# Minibinder swaps against a Chloroflexota DUF2804 domain-containing protein

Target sequence: MEVGGERFEVSSKDSLGNLDWGRGMWPYNSFWVWASASGFLPERRTLGLNVGFGFGDTSRATENAIILNGRVHKLGEVHFEYDPTDFMRLWKLSSPDDRLHLTFEPFIERVAQTNLLVIKSEVHQMFGRYFGKIVTDEGEAIEVDGLIGWAEEHHARW

Starting binder, 93 residues: GPRPTRTVEVVVHLADPDDRLIGHEAEPAYVKNKGDISAEIVQDPDTGDVIVTVVFVAELELALLEVNLVLESGEKLLLQVLIVEREVKPFLH

Modelled complex:
Amino acid sequence: MEVGGERFEVSSKDSLGNLDWGRGMWPYNSFWVWASASGFLPERRTLGLNVGFGFGDTSRATENAIILNGRVHKLGEVHFEYDPTDFMRLWKLSSPDDRLHLTFEPFIERVAQTNLLVIKSEVHQMFGRYFGKIVTDEGEAIEVDGLIGWAEEHHARW
Amino acid sequence: GPRPTRTVEVVVHLADPDDRLIGHEAEPAYVKNKGDISAEIVQDPDTGDVIVTVVFVAELELALLEVNLVLESGEKLLLQVLIVEREVKPFLH
Repeated sequence: MEVGGERFEVSSKDSLGNLDWGRGMWPYNSFWVWASASGFLPERRTLGLNVGFGFGDTSRATENAIILNGRVHKLGEVHFEYDPTDFMRLWKLSSPDDRLHLTFEPFIERVAQTNLLVIKSEVHQMFGRYFGKIVTDEGEAIEVDGLIGWAEEHHARW
Repeated sequence: GPRPTRTVEVVVHLADPDDRLIGHEAEPAYVKNKGDISAEIVQDPDTGDVIVTVVFVAELELALLEVNLVLESGEKLLLQVLIVEREVKPFLH
């Protein structure tokens, strides 16, 4: 056994729950898709991605951004195209303002289900690689080449 | 001989450092051989941080470890530790 090395730090105060149970009365069905990724560009700038779509203020508003070297570049609406009968197929993410065009290649599907009396919840969380292009607030086009992250669909009814 | 391993510490900073870890479970959600990855979980009494020590075989190319943490406050945290192409990427929910 070898001991040593790498140390990572994460903080729960920087992690928002992606479930929004406090928005008054949710409809009997709720739905969202959410994607996140982070890593380094070849020239060593850090790149992060946080985008989503769904029902409820939190899933929309925080929320679509790229983070480049720690600086936030807010995006507008992002559209998700995927096959809900086979989440392992490629996903396509795009924005109407052409600032984001990505494909997502899944390599792990994680399914989580909750069935508590009248509440049913199902999450398909895909881990994978992002490929394509994004455009910064300054108009710089950045190639995204295999950025590791995840994309998920959450569907709940009660 | 035994296969070489890597050890990675993931330090989870709690929103309230006075909160106490009262339950934890670590389970591979994806791995080819489940004996290739494991974790130990302790709370540092001085800082309040939850230290998740992950040990895995050095040749591991793809795995997802899930660590569920239950805090005395009632908060529940999910740490996902993704190993891909020898890189380690933690995600906290």

The binder's first strand pairs with the target strand running from Glu6 to Val10. Other binder strands cover a largely hydrophobic target surface of Phe8, Phe107, Ile108, Phe127, Ile148 and Trp150, flanked by Arg110 and Arg129. All structures here are predicted, and every binding outcome is computed from them rather than measured.

Swaps always name binder residues. Each design is built on and compared with the working design, the best one so far.

## Leu62Gln + Glu66Asp

Leu62 rests on target Phe107 and Ile108, while Glu66 forms a salt bridge with target Arg110. With both swaps, the binder is predicted to bind more readily and becomes the working design.

Gln62 only grazes its partners, and Asp66 keeps the bridge. The shorter acid may suit Arg110, but the contacts do not explain the gain.

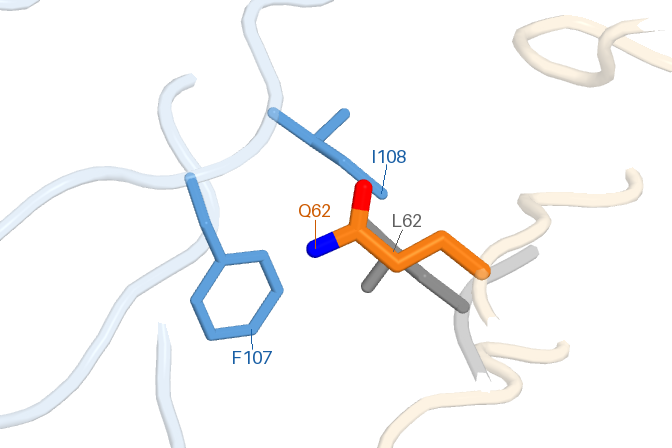
Leu62Gln beside target Phe107 and Ile108, with the old side chain gray, the new one orange and target residues blue. Here and below, any dashes link polar atoms that lie close in one sampled model; a bond that most other predictions lack is treated as absent in the text.

## Val10Pro + Glu75Ile

Binder Val10 lightly touches target Phe8 and Val10, and Glu75 brushes target Ser12. For this variant, predicted binding strength shrinks sharply.

The model cannot place the binder reliably. Proline lacks a backbone NH and may distort the pairing strand, though Ile75 could also contribute.

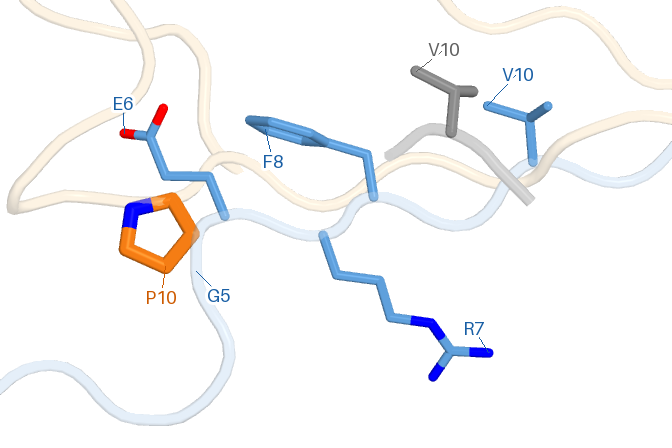
Val10Pro, laid onto the earlier design's pose, with target Gly5 to Phe8 and Val10.

## His13Leu + Leu82Ile

His13 hydrogen-bonds to target Glu9 and pairs with the nearby backbone. Leu82 lies against target Phe107 and Phe127. Placed in the working design, the swaps shift predicted binding unfavorably.

Ile82 keeps both partners. Leu13 retains the backbone pairing but cannot hydrogen-bond to the Glu9 side chain, a plausible cost.

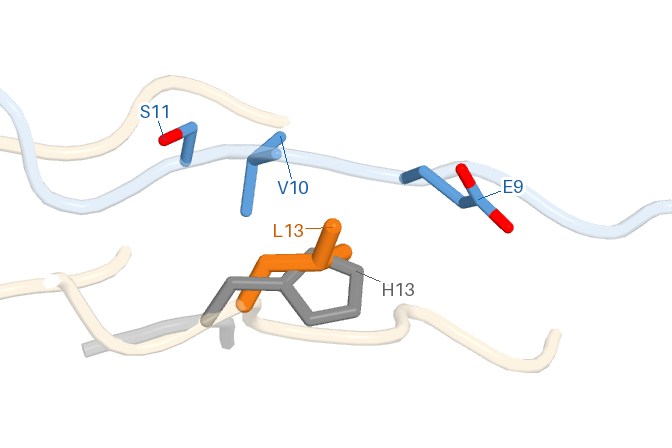
His13Leu with target Glu9, Val10 and Ser11.

## Tyr30Phe + Val88Leu

Tyr30 sits against target Ile108, and Val88 against target Phe8. Computationally, this design binds comparably to the working design, which stays in place.

Both contacts survive, suggesting that the Tyr30 hydroxyl is dispensable and that position 88 has room for a slightly larger side chain.

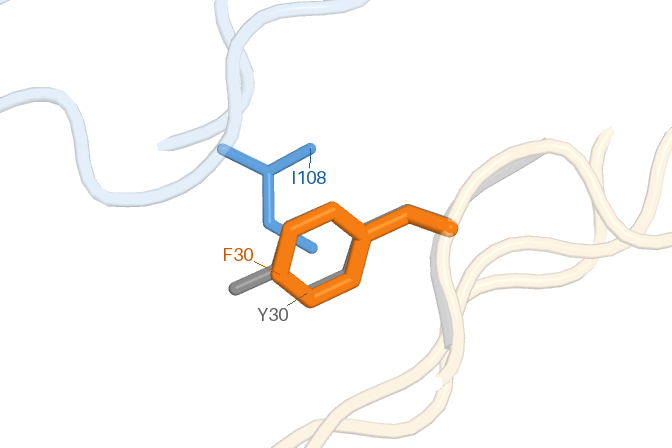
Tyr30Phe beside target Ile108.

## Gln62Leu + Leu92Phe

Gln62 skims target Phe107 and Ile108, while Leu92 lies along target Val10, Ser11 and Ser12. Together the swaps improve predicted binding, and both are carried forward.

Leu62 regains its hydrophobic packing, and Phe92 meets the same three residues with a broader side chain. Either could help by burying more surface. Binder His93 also gains a hydrogen bond to target Glu152, while Lys89 loses one to the backbone of target Ser38.

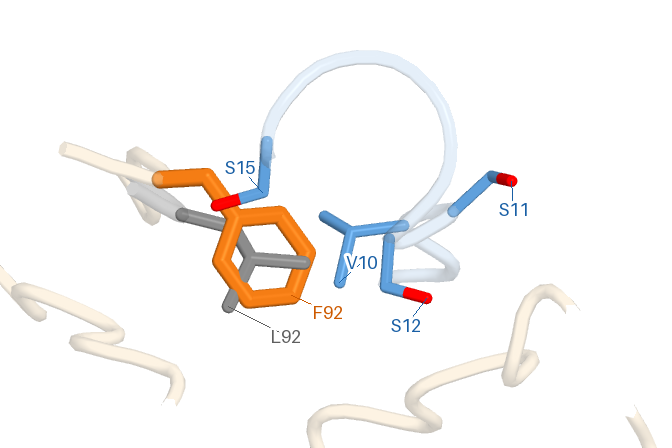
Leu92Phe with target Val10, Ser11, Ser12 and Ser15.

## Leu64Ile + Pro90Leu

Leu64 nestles among target Ile108, Arg110 and Phe127, and Pro90 touches target Phe8 and Val10. So altered, the binder is expected to bind far less readily.

Ile64 keeps all three partners, but Leu90 loses Val10. Proline's compact ring may fit here better, and isoleucine's branch near the backbone may also be awkward.

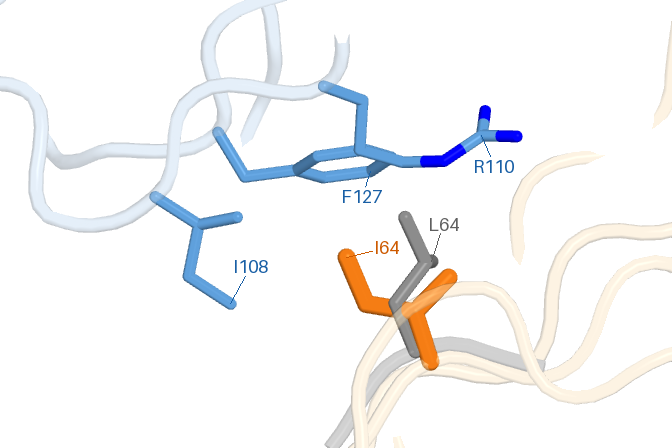
Leu64Ile among target Ile108, Arg110 and Phe127.

## Glu9Tyr + Tyr30Met

Binder Glu9 pairs with the backbone of target Glu6 and Phe8 and forms a salt bridge with target Arg7. Tyr30 contacts target Ile108. For this pair, modelled binding strength falls steeply.

Tyr9 keeps the pairing and lies against target Gly5 and Arg7, but has no charge for the bridge. Met30 touches Ile108 and target Arg110. Losing the charge, the ring at position 30, or both may be responsible.

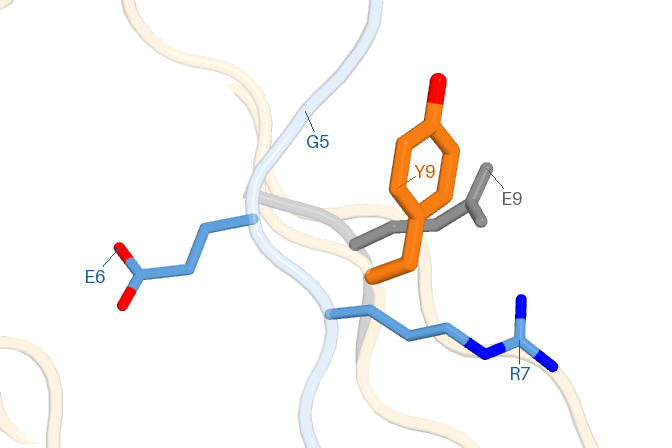
Glu9Tyr with target Gly5, Glu6 and Arg7.

## Ala29Tyr + Leu79Met

Ala29 sits against target Arg110, and Leu79 just reaches target Val10. These swaps shift predicted binding strongly for the worse.

Tyr29 hardly meets Arg110, and Met79 makes no lasting target contact. Binder Leu62 loses target Phe107 and Leu64 loses target Ile108, so the bulky tyrosine may be pushing this face away.

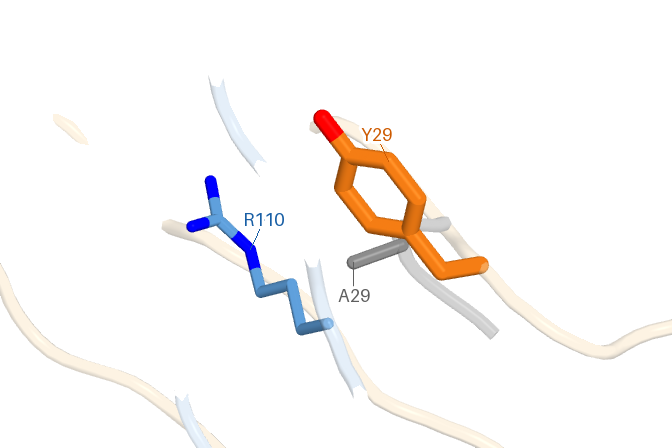
Ala29Tyr beside target Arg110.

## Glu9Tyr + Gln80Met

Binder Glu9 bridges to target Arg7, while Gln80 hydrogen-bonds to target Gln125 and leans on target Phe127. Computationally, this design binds far less favorably than the working design.

Tyr9 again gives up the bridge. Met80 contacts Phe127 and target Trp150 but drops the hydrogen bond. The added nonpolar contact apparently cannot replace two polar interactions.

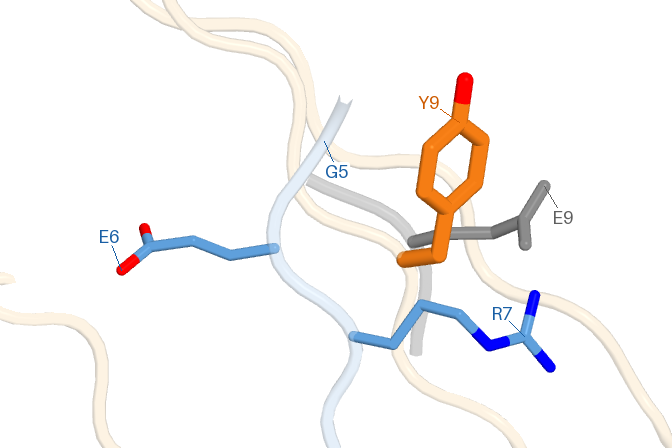
Glu9Tyr near target Gly5, Glu6 and Arg7.

## Glu9Asn + Val11Ile

Binder Glu9 holds its salt bridge to target Arg7. Val11 lies against target Arg7 and Glu9 and pairs with the target backbone. Introducing the two swaps impairs predicted binding.

Ile11 reproduces valine's contacts, whereas Asn9 keeps only the backbone pairing. The missing bridge is common to all three designs that change position 9, making it a likely cause.

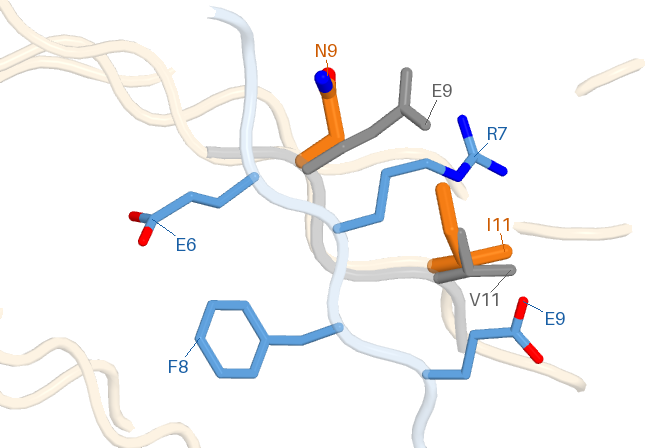
Glu9Asn and Val11Ile with target Glu6, Arg7, Phe8 and Glu9.

## Leu77Ile + Gln80Asn

Leu77 touches target Ser12, and Gln80 reaches target Gln125 and Phe127. Carrying both swaps, the binder is predicted to bind much less readily.

No dependable pose emerges, so the new contacts are unknown. Asparagine may be too short to reach Gln125, but Ile77 cannot be ruled out.

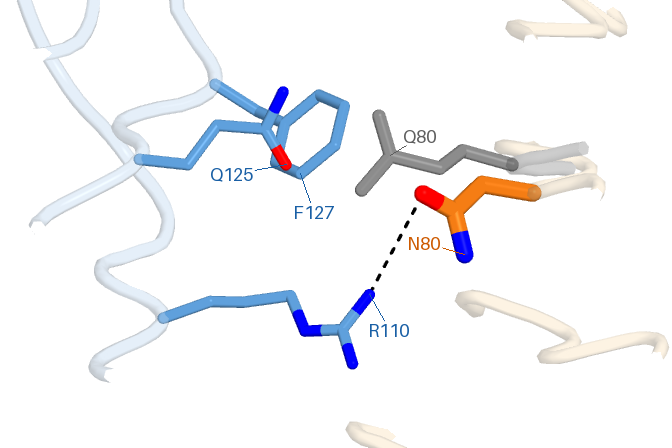
Gln80Asn with target Arg110, Gln125 and Phe127.

## Ala58Val + Leu64Thr

Ala58, in a loop, has no regular target partner. Leu64 lies among target Ile108, Arg110 and Phe127. For this variant, computed binding strength drops substantially.

Val58 stays off the interface, and the small, polar Thr64 only skims its three partners. Binder Ala29 and Asp66 also stop packing against Arg110. Leucine's reach probably matters, since threonine and isoleucine both branch closer to the backbone.

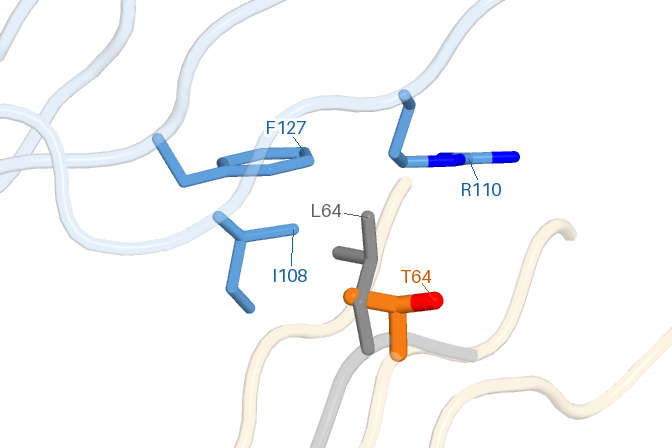
Leu64Thr among target Ile108, Arg110 and Phe127.

## Asp18Asn + Glu85Asp

Asp18 makes no steady contact with the target, and Glu85 forms a salt bridge with target Arg129. The swaps shift predicted binding favorably, and this becomes the working design.

Asn18 remains off the interface and Asp85 keeps the bridge. Binder Lys89 recovers its hydrogen bond to target Ser38, while His93 loses its bond to target Glu152. This exchange does not clearly explain the gain.

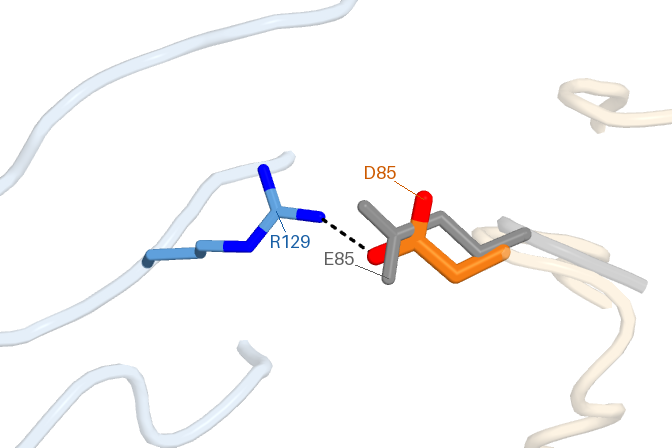
Glu85Asp beside target Arg129.

## Leu78Ala + Pro90Val

Leu78 grazes target Arg110, and Pro90 rests on target Phe8 and Val10. Computationally, this design binds less favorably than the working design.

Ala78 loses touch with the target. Val90, like Leu90 earlier, holds Phe8 but not Val10, which suggests that proline's shape helps it reach both.

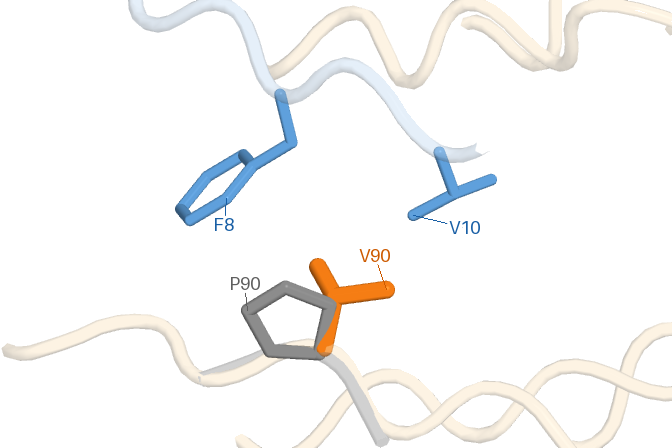
Pro90Val with target Phe8 and Val10.

## Tyr30Arg + Phe92Leu

Tyr30 contacts target Ile108, and Phe92 covers target Val10, Ser11 and Ser12. Introduced together, the swaps severely impair predicted binding.

Both new residues keep those partners, but binder Ala29 loses target Arg110 and binder Val10 loses target Phe8. Arg30 may be repelled by Arg110, and Leu92 probably buries less surface.

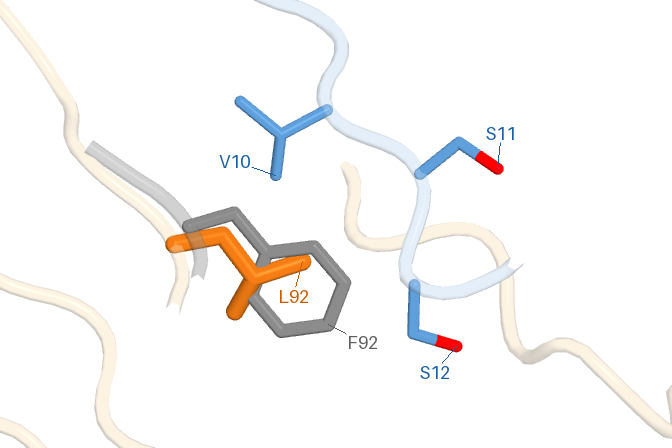
Phe92Leu with target Val10, Ser11 and Ser12.

## Pro4Ser + Ala15Glu

Pro4 has no consistent target contact, and Ala15 brushes target Ser12 and Lys13. With these swaps, the binder is expected to bind about as before, and neither is kept.

Ser4 stays clear of the target, and Glu15 grazes Ser12 without bridging to Lys13. Both loop positions seem peripheral.

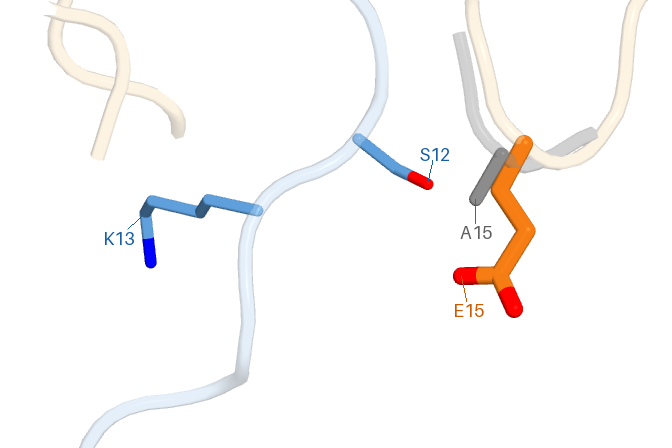
Ala15Glu near target Ser12 and Lys13.

## Asp85Glu + Phe92Leu

Asp85 bridges to target Arg129, and Phe92 lies along target Val10, Ser11 and Ser12. For this variant, predicted binding strength shrinks, so the working design stands.

The bridge and packing partners are unchanged, leaving no obvious cause. Both designs that restore Leu92 lose ground, consistent with a preference for phenylalanine, though neither isolates it.

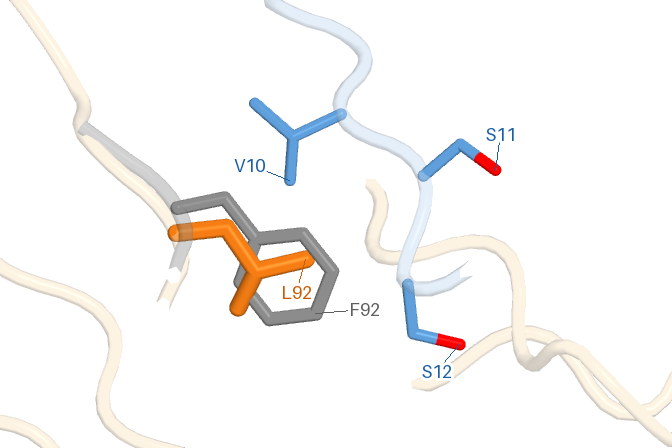
Phe92Leu alongside target Val10, Ser11 and Ser12.

## The resulting binder

The best design overall carries Asp18Asn + Glu66Asp + Glu85Asp + Leu92Phe. It is predicted to bind far better than the starting binder, with a confidently modelled interface.

Final sequence: GPRPTRTVEVVVHLADPNDRLIGHEAEPAYVKNKGDISAEIVQDPDTGDVIVTVVFVAELELALLDVNLVLESGEKLLLQVLIVDREVKPFFH

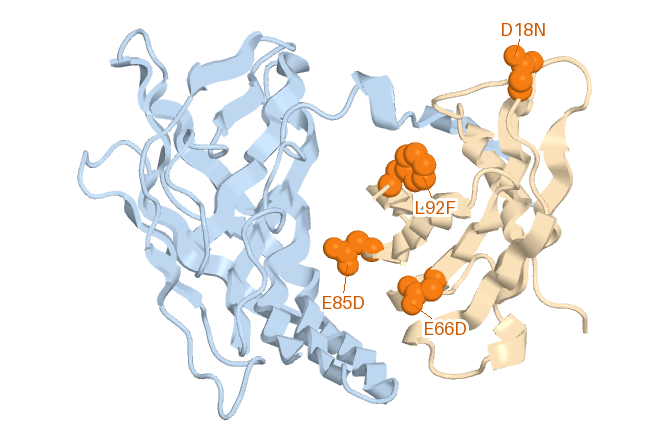
The final complex, with the target pale blue, the binder pale orange and side chains that differ from the start as orange spheres.

## What this target wants

Every design changes two residues, so single-position preferences are inferences. The predictions favor an intact first binder strand paired with target Glu6 to Val10, with binder Glu9 facing target Arg7 and His13 bonding to target Glu9. They also favor acids opposite target Arg110 and Arg129, with aspartate at binder positions 66 and 85, and Gln80 reaching target Gln125.

Over the hydrophobic surface, the favored binder has Leu62, Leu64, Leu82, Val84 and Phe91, a small Ala29 and an aromatic ring at position 30. Pro90 spans target Phe8 and Val10, and Phe92 covers target Val10 to Ser12. Positions 4, 15 and 88 tolerate the swaps tried.

The predictions argue against proline in the pairing strand, a neutral residue at binder position 9, bulk at 29, methionine or arginine at 30, early branching at 64, and replacing His13, Gln80 or Pro90.